Nanobody variants against methylated-DNA--protein-cysteine methyltransferase

A phenylalanine in a loop near the amino terminus marked the site on methylated-DNA--protein-cysteine methyltransferase, a DNA repair protein. Around it lay a mostly nonpolar surface of loops and helices. The binder was a 122-residue nanobody, numbered here sequentially rather than by an antibody scheme. All structures and outcomes were computed, and none was confirmed by experiment.

Target sequence: MHYAHYHSPFGPLLLVADAVGLRQLWLPNELISRVIPSSWRLDEAYPLLSRTRSLLDAYFAGQRPDWRALPLAPQGTPFQQQVWQQLCTLPYGESSHYAALAEQLGNPRAVRAVGGAVGRNPIAILIPCHRILGKAGNLTGYSGGLAIKQALLDLEGIPYRA

Starting binder: ELQLVESGGGLVQAGGSLTVSCAASGRTFSRLNMAWSRQAPGKERELVAGIISIGYPTYADTVKGRFTISRDNAKNTLYLQMNSLKPEDTAMYYCAATKVLNLWKLENFAYWGQGTQVTVSG

Modelled complex:
């Protein structure tokens, strides 16, 4: 595992990758609360991490980078992988809700399980769980806190109820 | 039709302090990301400090530790408290606003004020 820091508008992020792909993105609250394993290597020059930082620069400047240019390799159960793959189809500037995501996965009764998988998204921002709102457009939850979710939604021009 | 109006500039002795303010017209101030820039005579405009809508501030290295950016969303007002002022801080100070989160490129700002002059003597 290679990792690098990224100075975001919200404070420091952590990016984690290996030879397979990008594994994790930690938001600032997660970086404070988690321990970086001693087996991981700080490698600011690791090519995938360097490319990820360049695309994040473009994203925070209001551009729409194509995250499919990065090999995303989140680790999880087969169900979690399906949920995260479906999230990646949700376009920049658009929102959805948990029930719609469950229907798209062919399992409309699995809304709670879908919500759990969305909340365990290991690659924030790039796997766009911030685009999932309540049916009324309300903010539900976000692993990085509601302030960061609001800032991402405002950046993308996504309407929501505060 | 966001309008930004700076005030509070003036003449101050080196080592002194000054606060400049930027009043914003519009109900969307609380969702905007804000910055201060400055332009000294004969120099290019440079970004000095930024603060995003959720209150996280960032600073240019040249002012870090001396300047404090803050915002009051209830009053639609942005502030820059400048301490330990140097003659090099003499410039026209401009308030700027954007919807994007990267506050460290001038081209990212869509809205600009007219500026307020700060002159540091001695």
């Amino acid at each position: 595992m290679h990792y690098a820091h990224y100075h975001s508008p919200f404070g420091p992020l952590l990016l984690v990758a290996d030879a397979v792909g990008l594994r994790q993105l930690w938001l600032p609250n997660e970086l404070i609360s988690r321990v970086i394993p001693s087996s991981w290597r700080l490698d600011e020059a690791y090519p995938l991490l360097s490319r990820t930082r360049s695309l994040l620069d473009a994203y925070f400047a209001g551009q729409r980078p194509d995250w499919r240019a990065l090999p995303l390799a989140p680790q999880g159960t087969p169900f979690q992988q399906q949920v995260w793959q479906q999230l990646c189809t949700l376009p920049y500037g658009e929102s959805s809700h948990y029930a719609a995501l469950a229907e798209q996965l062919g399992n409309p009764r699995a809304v709670r399980a879908v919500g759990g998988a969305v909340g365990r998204n290991p690659i924030a921002i790039l796997i766009p769980c911030h685009r999932i709102l309540g049916k009324a457009g309300n903010l539900t939850g976000y692993s990085g806190g509601l302030a960061i979710k609001q800032a991402l939604l405002d950046l993308e021009g996504i309407p929501y109820r505060a | 039709e966001l309008q930004l109006v700076e005030s509070g500039g003036g003449l101050v002795q080196a080592g002194g302090s000054l606060t400049v303010s930027c009043a914003a017209s519009g109900r969307t101030f609380s969702r905007l990301n804000m910055a201060w820039s400055r332009q000294a005579p004969g120099k290019e405009r440079e970004l000095v400090a930024g603060i995003i809508s959720i209150g996280y501030p960032t600073y240019a290295d040249t002012v870090k530790g001396r300047f404090t950016i803050s915002r009051d969303n209830a009053k639609n007002t942005l502030y820059l408290q400048m301490n330990s002022l140097k003659p090099e801080d003499t410039a026209m100070y401009y308030c700027a606003a954007t919807k994007v989160l990267n506050l460290w490129k001038l081209e990212n700002f869509a809205y600009w004020g007219q500026g307020t002059q700060v002159t540091v003597s001695g």

In the starting model, the binder's CDR2 gathered around target Phe10, its CDR3 ran along target Phe60 and Ala61, and its CDR1 reached target Asp154.

The first candidate carried N102A in CDR3, where Asn102 had rested on target Ala61 and shared a backbone hydrogen bond with Phe60. The model expected binding to rise sharply. Ala102 kept both interactions and also packed against Phe60, so a methyl group probably suited this nonpolar spot better than an amide, which is costly to strip of water. This design became the current lead.

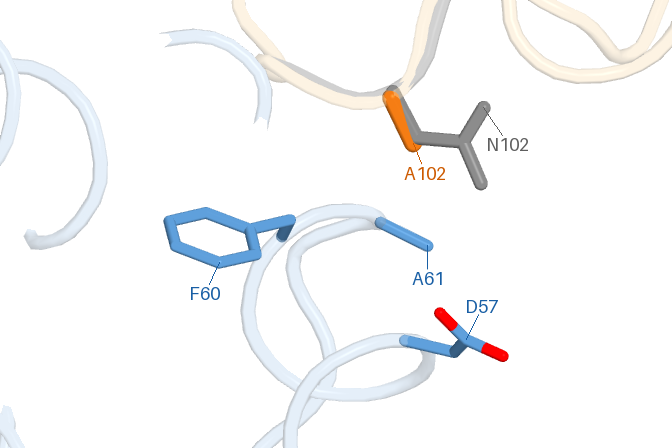
N102A, with the old side chain in gray, the new one in orange, and target Asp57, Phe60 and Ala61 in blue. Throughout, dashed lines are the polar contacts of just the one model drawn; the text counts only contacts that most of the models share.

I52V shortened a CDR2 side chain that had lain against target Pro9 and Phe10. The change brought no real shift in predicted binding, and the current lead kept Ile52. Val52 only grazed Pro9, while binder Tyr56 gained target Gly11 and binder Ile54 lost target Ala151. The extra carbon seemed dispensable, or its loss was offset nearby.

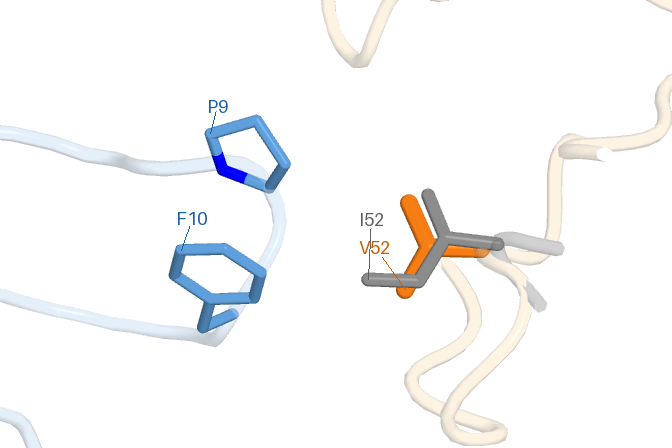
I52V beside target Pro9 and Phe10.

I52L/L101V altered the same isoleucine along with CDR3's Leu101, which had nestled among target Pro9, Phe10, Phe60 and Leu155 and formed a backbone hydrogen bond with Phe60. Calculations indicated that the pair strongly disfavored complex formation. No reliable pose emerged. Valine may have been too short to span those residues, though the change at 52 could have contributed.

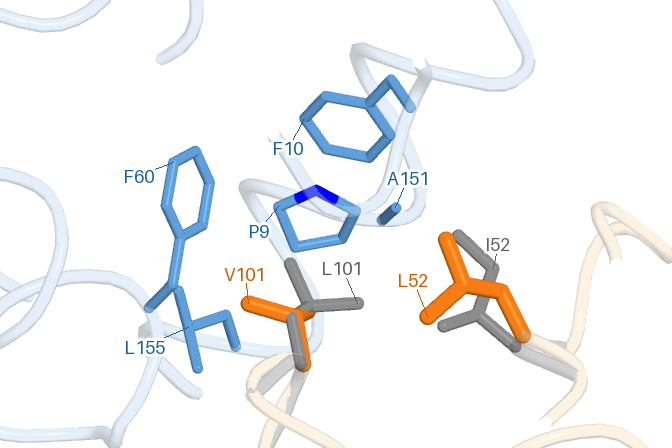
I52L/L101V laid onto the earlier pose, with target Pro9, Phe10, Phe60, Ala151 and Leu155.

R31H/V100Q replaced CDR1's Arg31, which had formed a salt bridge with target Asp154, and CDR3's Val100, which had touched target Ala61, Gly62 and Leu155. This candidate fell far short of the current lead in predicted binding, and its placement was uncertain. A shorter, mostly neutral histidine would probably lose the salt bridge, while glutamine would bring a polar group to a nonpolar patch.

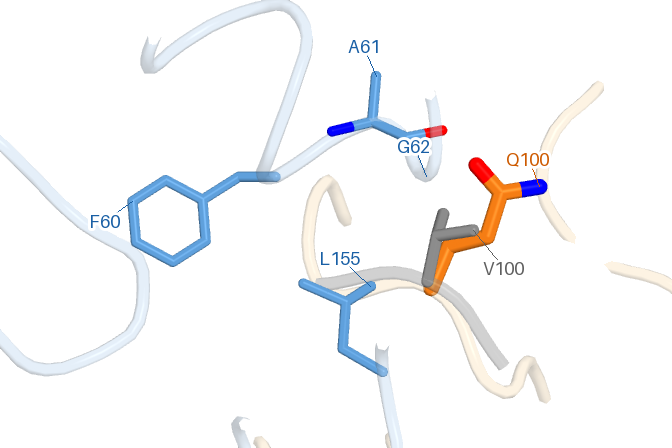
V100Q near target Phe60, Ala61, Gly62 and Leu155.

Y56L/V100Y changed that valine again, together with CDR2's Tyr56, a neighbor of target Phe10. Against the current lead, it was predicted to lose heavily on binding. The model could not settle on a complex. Crowding by tyrosine at 100 was a plausible cause, but neither change was tested alone.

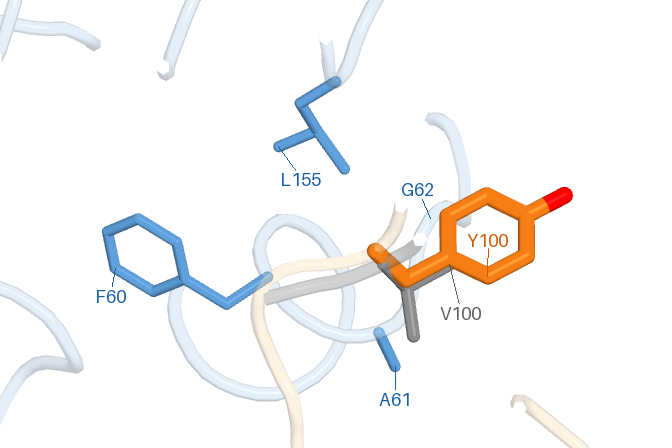
V100Y near target Phe60, Ala61, Gly62 and Leu155.

R31H/A102G exchanged the arginine paired with target Asp154 and the alanine lying on target Phe60 and Ala61. The binder's modelled hold was much weaker, with no trustworthy geometry to inspect. Besides the likely loss of the salt bridge, glycine removed a packing methyl group and may have loosened CDR3.

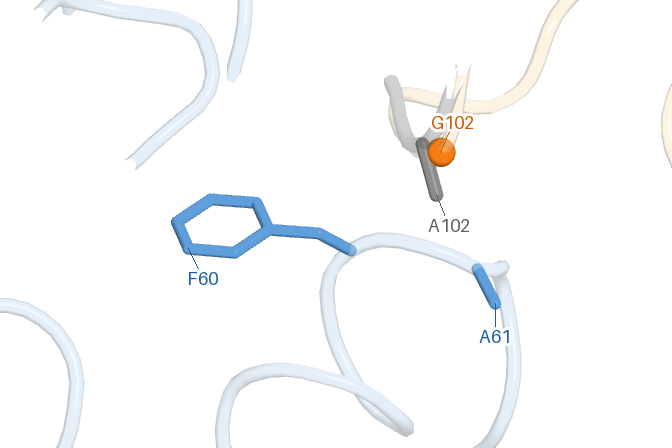
A102G laid onto the earlier pose, with target Phe60 and Ala61.

I54P/L101I involved CDR2's Ile54, which had contacted target Phe10, Ala147, Ile148 and Ala151, and the leucine between target Phe10 and Phe60. The model expected binding to fall steeply and gave no dependable pose. Proline could have distorted CDR2, and isoleucine, branching closer to the backbone than leucine, may have fitted poorly at 101.

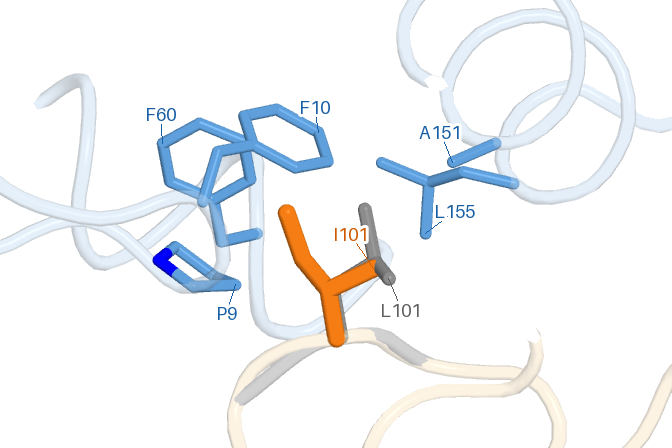
L101I laid onto the earlier pose, with target Pro9, Phe10, Phe60, Ala151 and Leu155.

K99P/N108L altered two peripheral CDR3 residues: Lys99 had only brushed target Leu155, and Asn108 target Ala61. The result was a large decline in predicted binding and an unresolved binding mode. Such faint contacts did not explain the loss, although proline might have bent the backbone leading into binder Val100 and Leu101.

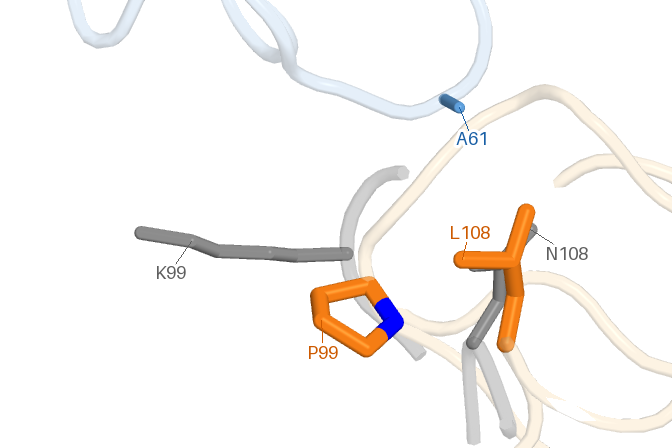
K99P/N108L with target Ala61.

L101F/A102Y put aromatic rings at the two binder positions whose backbones had bonded to target Phe60 and whose side chains had packed against it. By the calculations, complex formation became far less favorable. The binder could not be placed with confidence, perhaps because the added bulk kept CDR3 from approaching closely enough for those bonds.

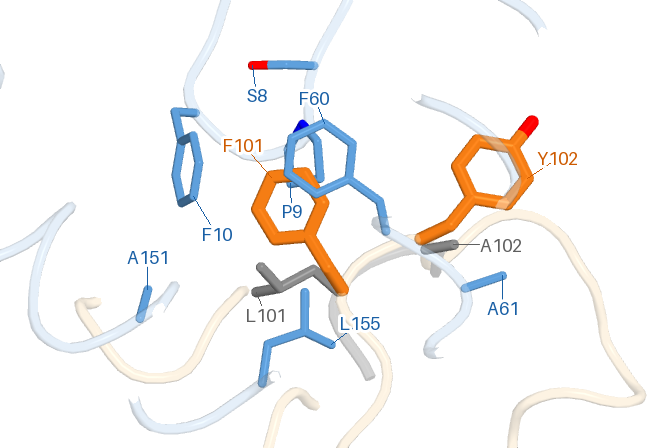
L101F/A102Y laid onto the earlier pose, with target residues including Pro9, Phe10, Phe60 and Ala61.

L32I/N108Y combined a change at CDR1's Leu32, which had made no lasting target contact, with one at Asn108, on the fringe of target Ala61. This candidate outperformed the current lead in predicted binding, and both changes were carried forward. Tyr108 packed against Ala61, while Ile32 still lacked a steady contact. Binder Trp104 also gained target Asp57, and binder Val100 lost target Gly62. The tyrosine's longer reach offered one explanation, but an indirect effect of Ile32 remained possible.

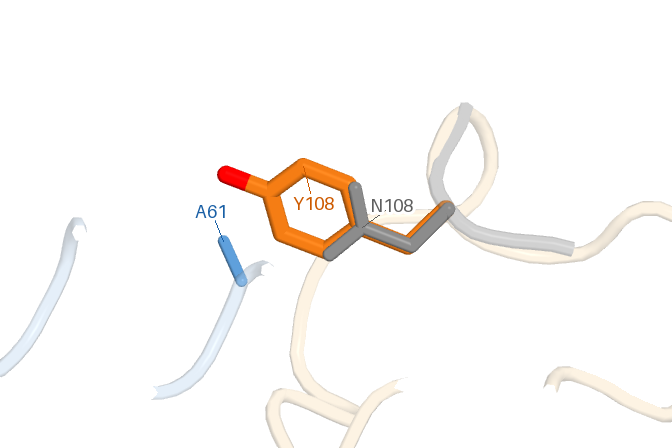
N108Y beside target Ala61.

Y56I/W104D replaced the tyrosine on target Phe10 and CDR3's Trp104, which had leaned on target Pro9 and Asp57. It was predicted to win on binding and became the current lead. Ile56 maintained the Phe10 contact, Asp104 had no stable target partner, and binder Val100 regained target Gly62. A smaller hydrophobic residue apparently sufficed at 56 and the tryptophan's contacts seemed expendable, though the gain could not be assigned to either change.

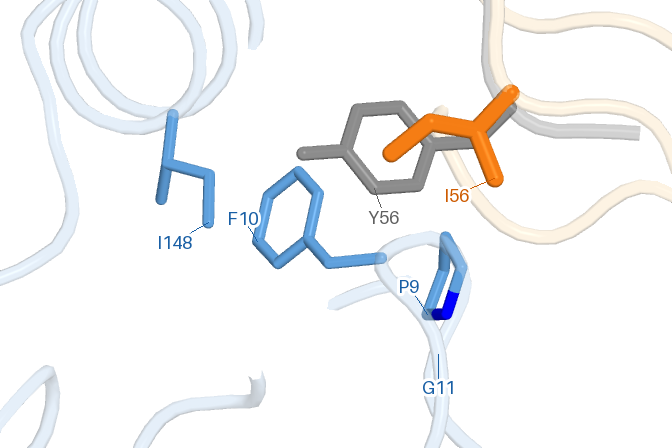
Y56I with target Pro9, Phe10, Gly11 and Ile148.

I56D/V100A changed the new isoleucine against target Phe10 and the valine against target Ala61, Gly62 and Leu155. The computed grip on the target was far weaker. Asp56 made no consistent contact, and Ala100 reached only Ala61. Binder Ile54 also lost target Ala151, and binder Ala102 lost target Ala61. Removing nonpolar surface from both loops probably loosened the wider interface.

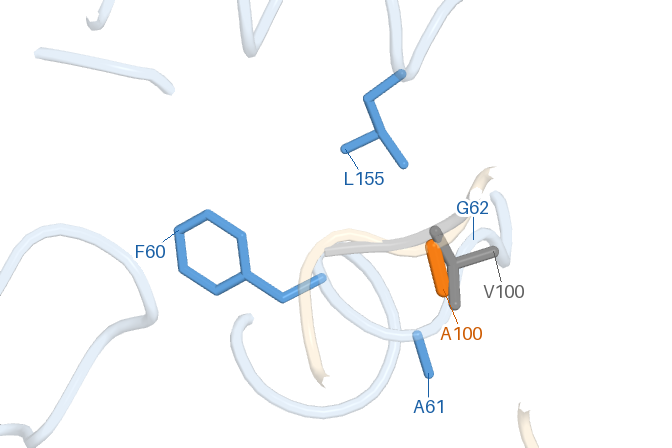
V100A near target Phe60, Ala61, Gly62 and Leu155.

I54F/I56Y enlarged two CDR2 isoleucines that had touched target Phe10, the first also meeting Ala147, Ile148 and Ala151. The model expected binding to fall. Phe54 retained those partners, and Tyr56 kept Phe10 and added target Gly11, so the contacts alone did not account for the decline. The rings may simply have fitted less well.

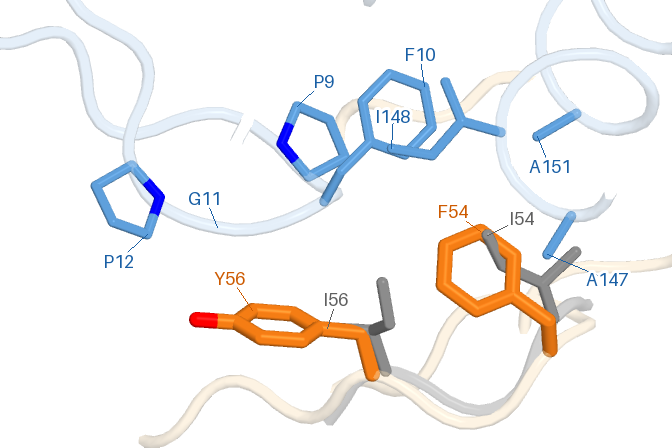
I54F/I56Y with target residues including Phe10, Gly11, Ala147, Ile148 and Ala151.

R31M/I56R took away the arginine facing target Asp154 and introduced one where isoleucine had met target Phe10. Predicted binding dropped greatly, leaving no credible pose. Methionine could not form a salt bridge, and a charged group at 56 may have been a poor match for the phenyl ring.

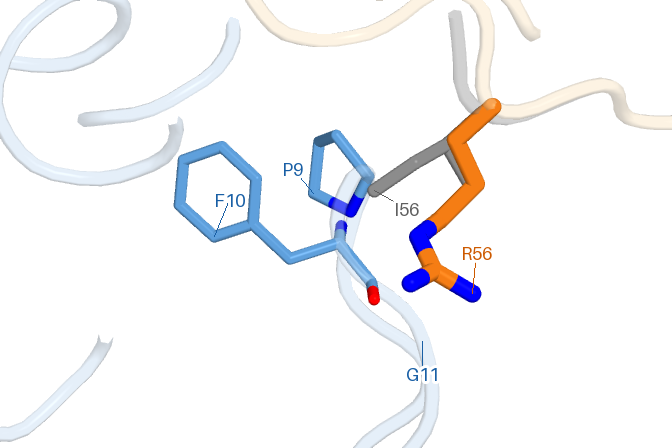
I56R laid onto the earlier pose, with target Pro9, Phe10 and Gly11.

I54V/V100I trimmed the isoleucine lying between target Phe10 and the Ala147 helix, and lengthened the valine on target Ala61, Gly62 and Leu155. Calculations indicated that this disfavored complex formation. Val54 retained only Ala147, and Ile100 only Ala61. Both lost partners despite staying hydrophobic, which suggested that shape mattered as well.

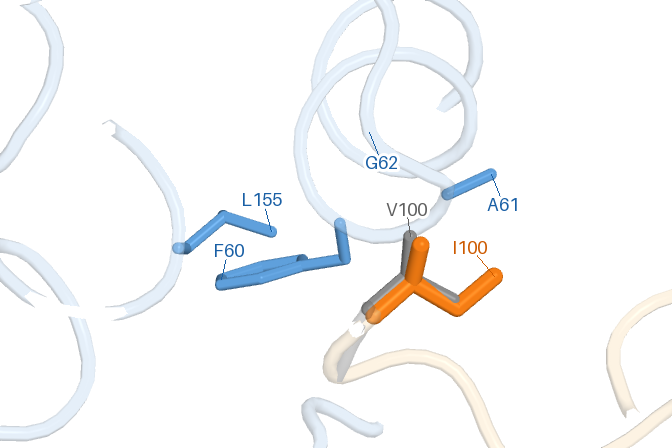
V100I near target Phe60, Ala61, Gly62 and Leu155.

The best design overall carried L32I/Y56I/N102A/W104D/N108Y. Its predicted binding was far better than that of the start, and its interface was modelled with confidence.

Final binder: ELQLVESGGGLVQAGGSLTVSCAASGRTFSRINMAWSRQAPGKERELVAGIISIGIPTYADTVKGRFTISRDNAKNTLYLQMNSLKPEDTAMYYCAATKVLALDKLEYFAYWGQGTQVTVSG

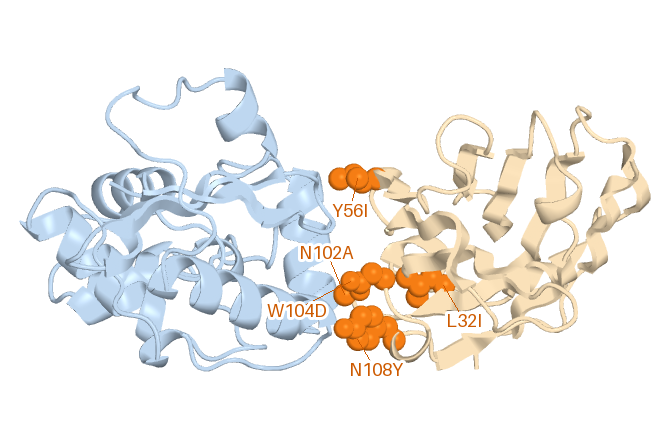
The final complex, with the target in pale blue, the binder in pale orange, and side chains that differ from the start as orange spheres.

The predictions favored a compact, aliphatic binder surface with a salt bridge at its edge. In CDR3, that meant Val100 against target Ala61, Gly62 and Leu155, Leu101 reaching from target Pro9 and Phe10 to Phe60, Ala151 and Leu155, and a small Ala102, the only improvement traced to a single change. The backbones of binder residues 101 and 102 both bonded to target Phe60. In CDR2, isoleucines at 52, 54 and 56 surrounded target Phe10, with valine tolerated at 52. Binder Arg31 supplied a positive charge for target Asp154, binder Tyr108 covered target Ala61, and position 104 needed no target contact.

The changes to avoid were less certain, because each came in a pair. The predictions went against designs that removed the charge at 31, placed a charge at 56, resized or reshaped 54, 100 or 101, put glycine or tyrosine at 102, or introduced proline at 54 or 99.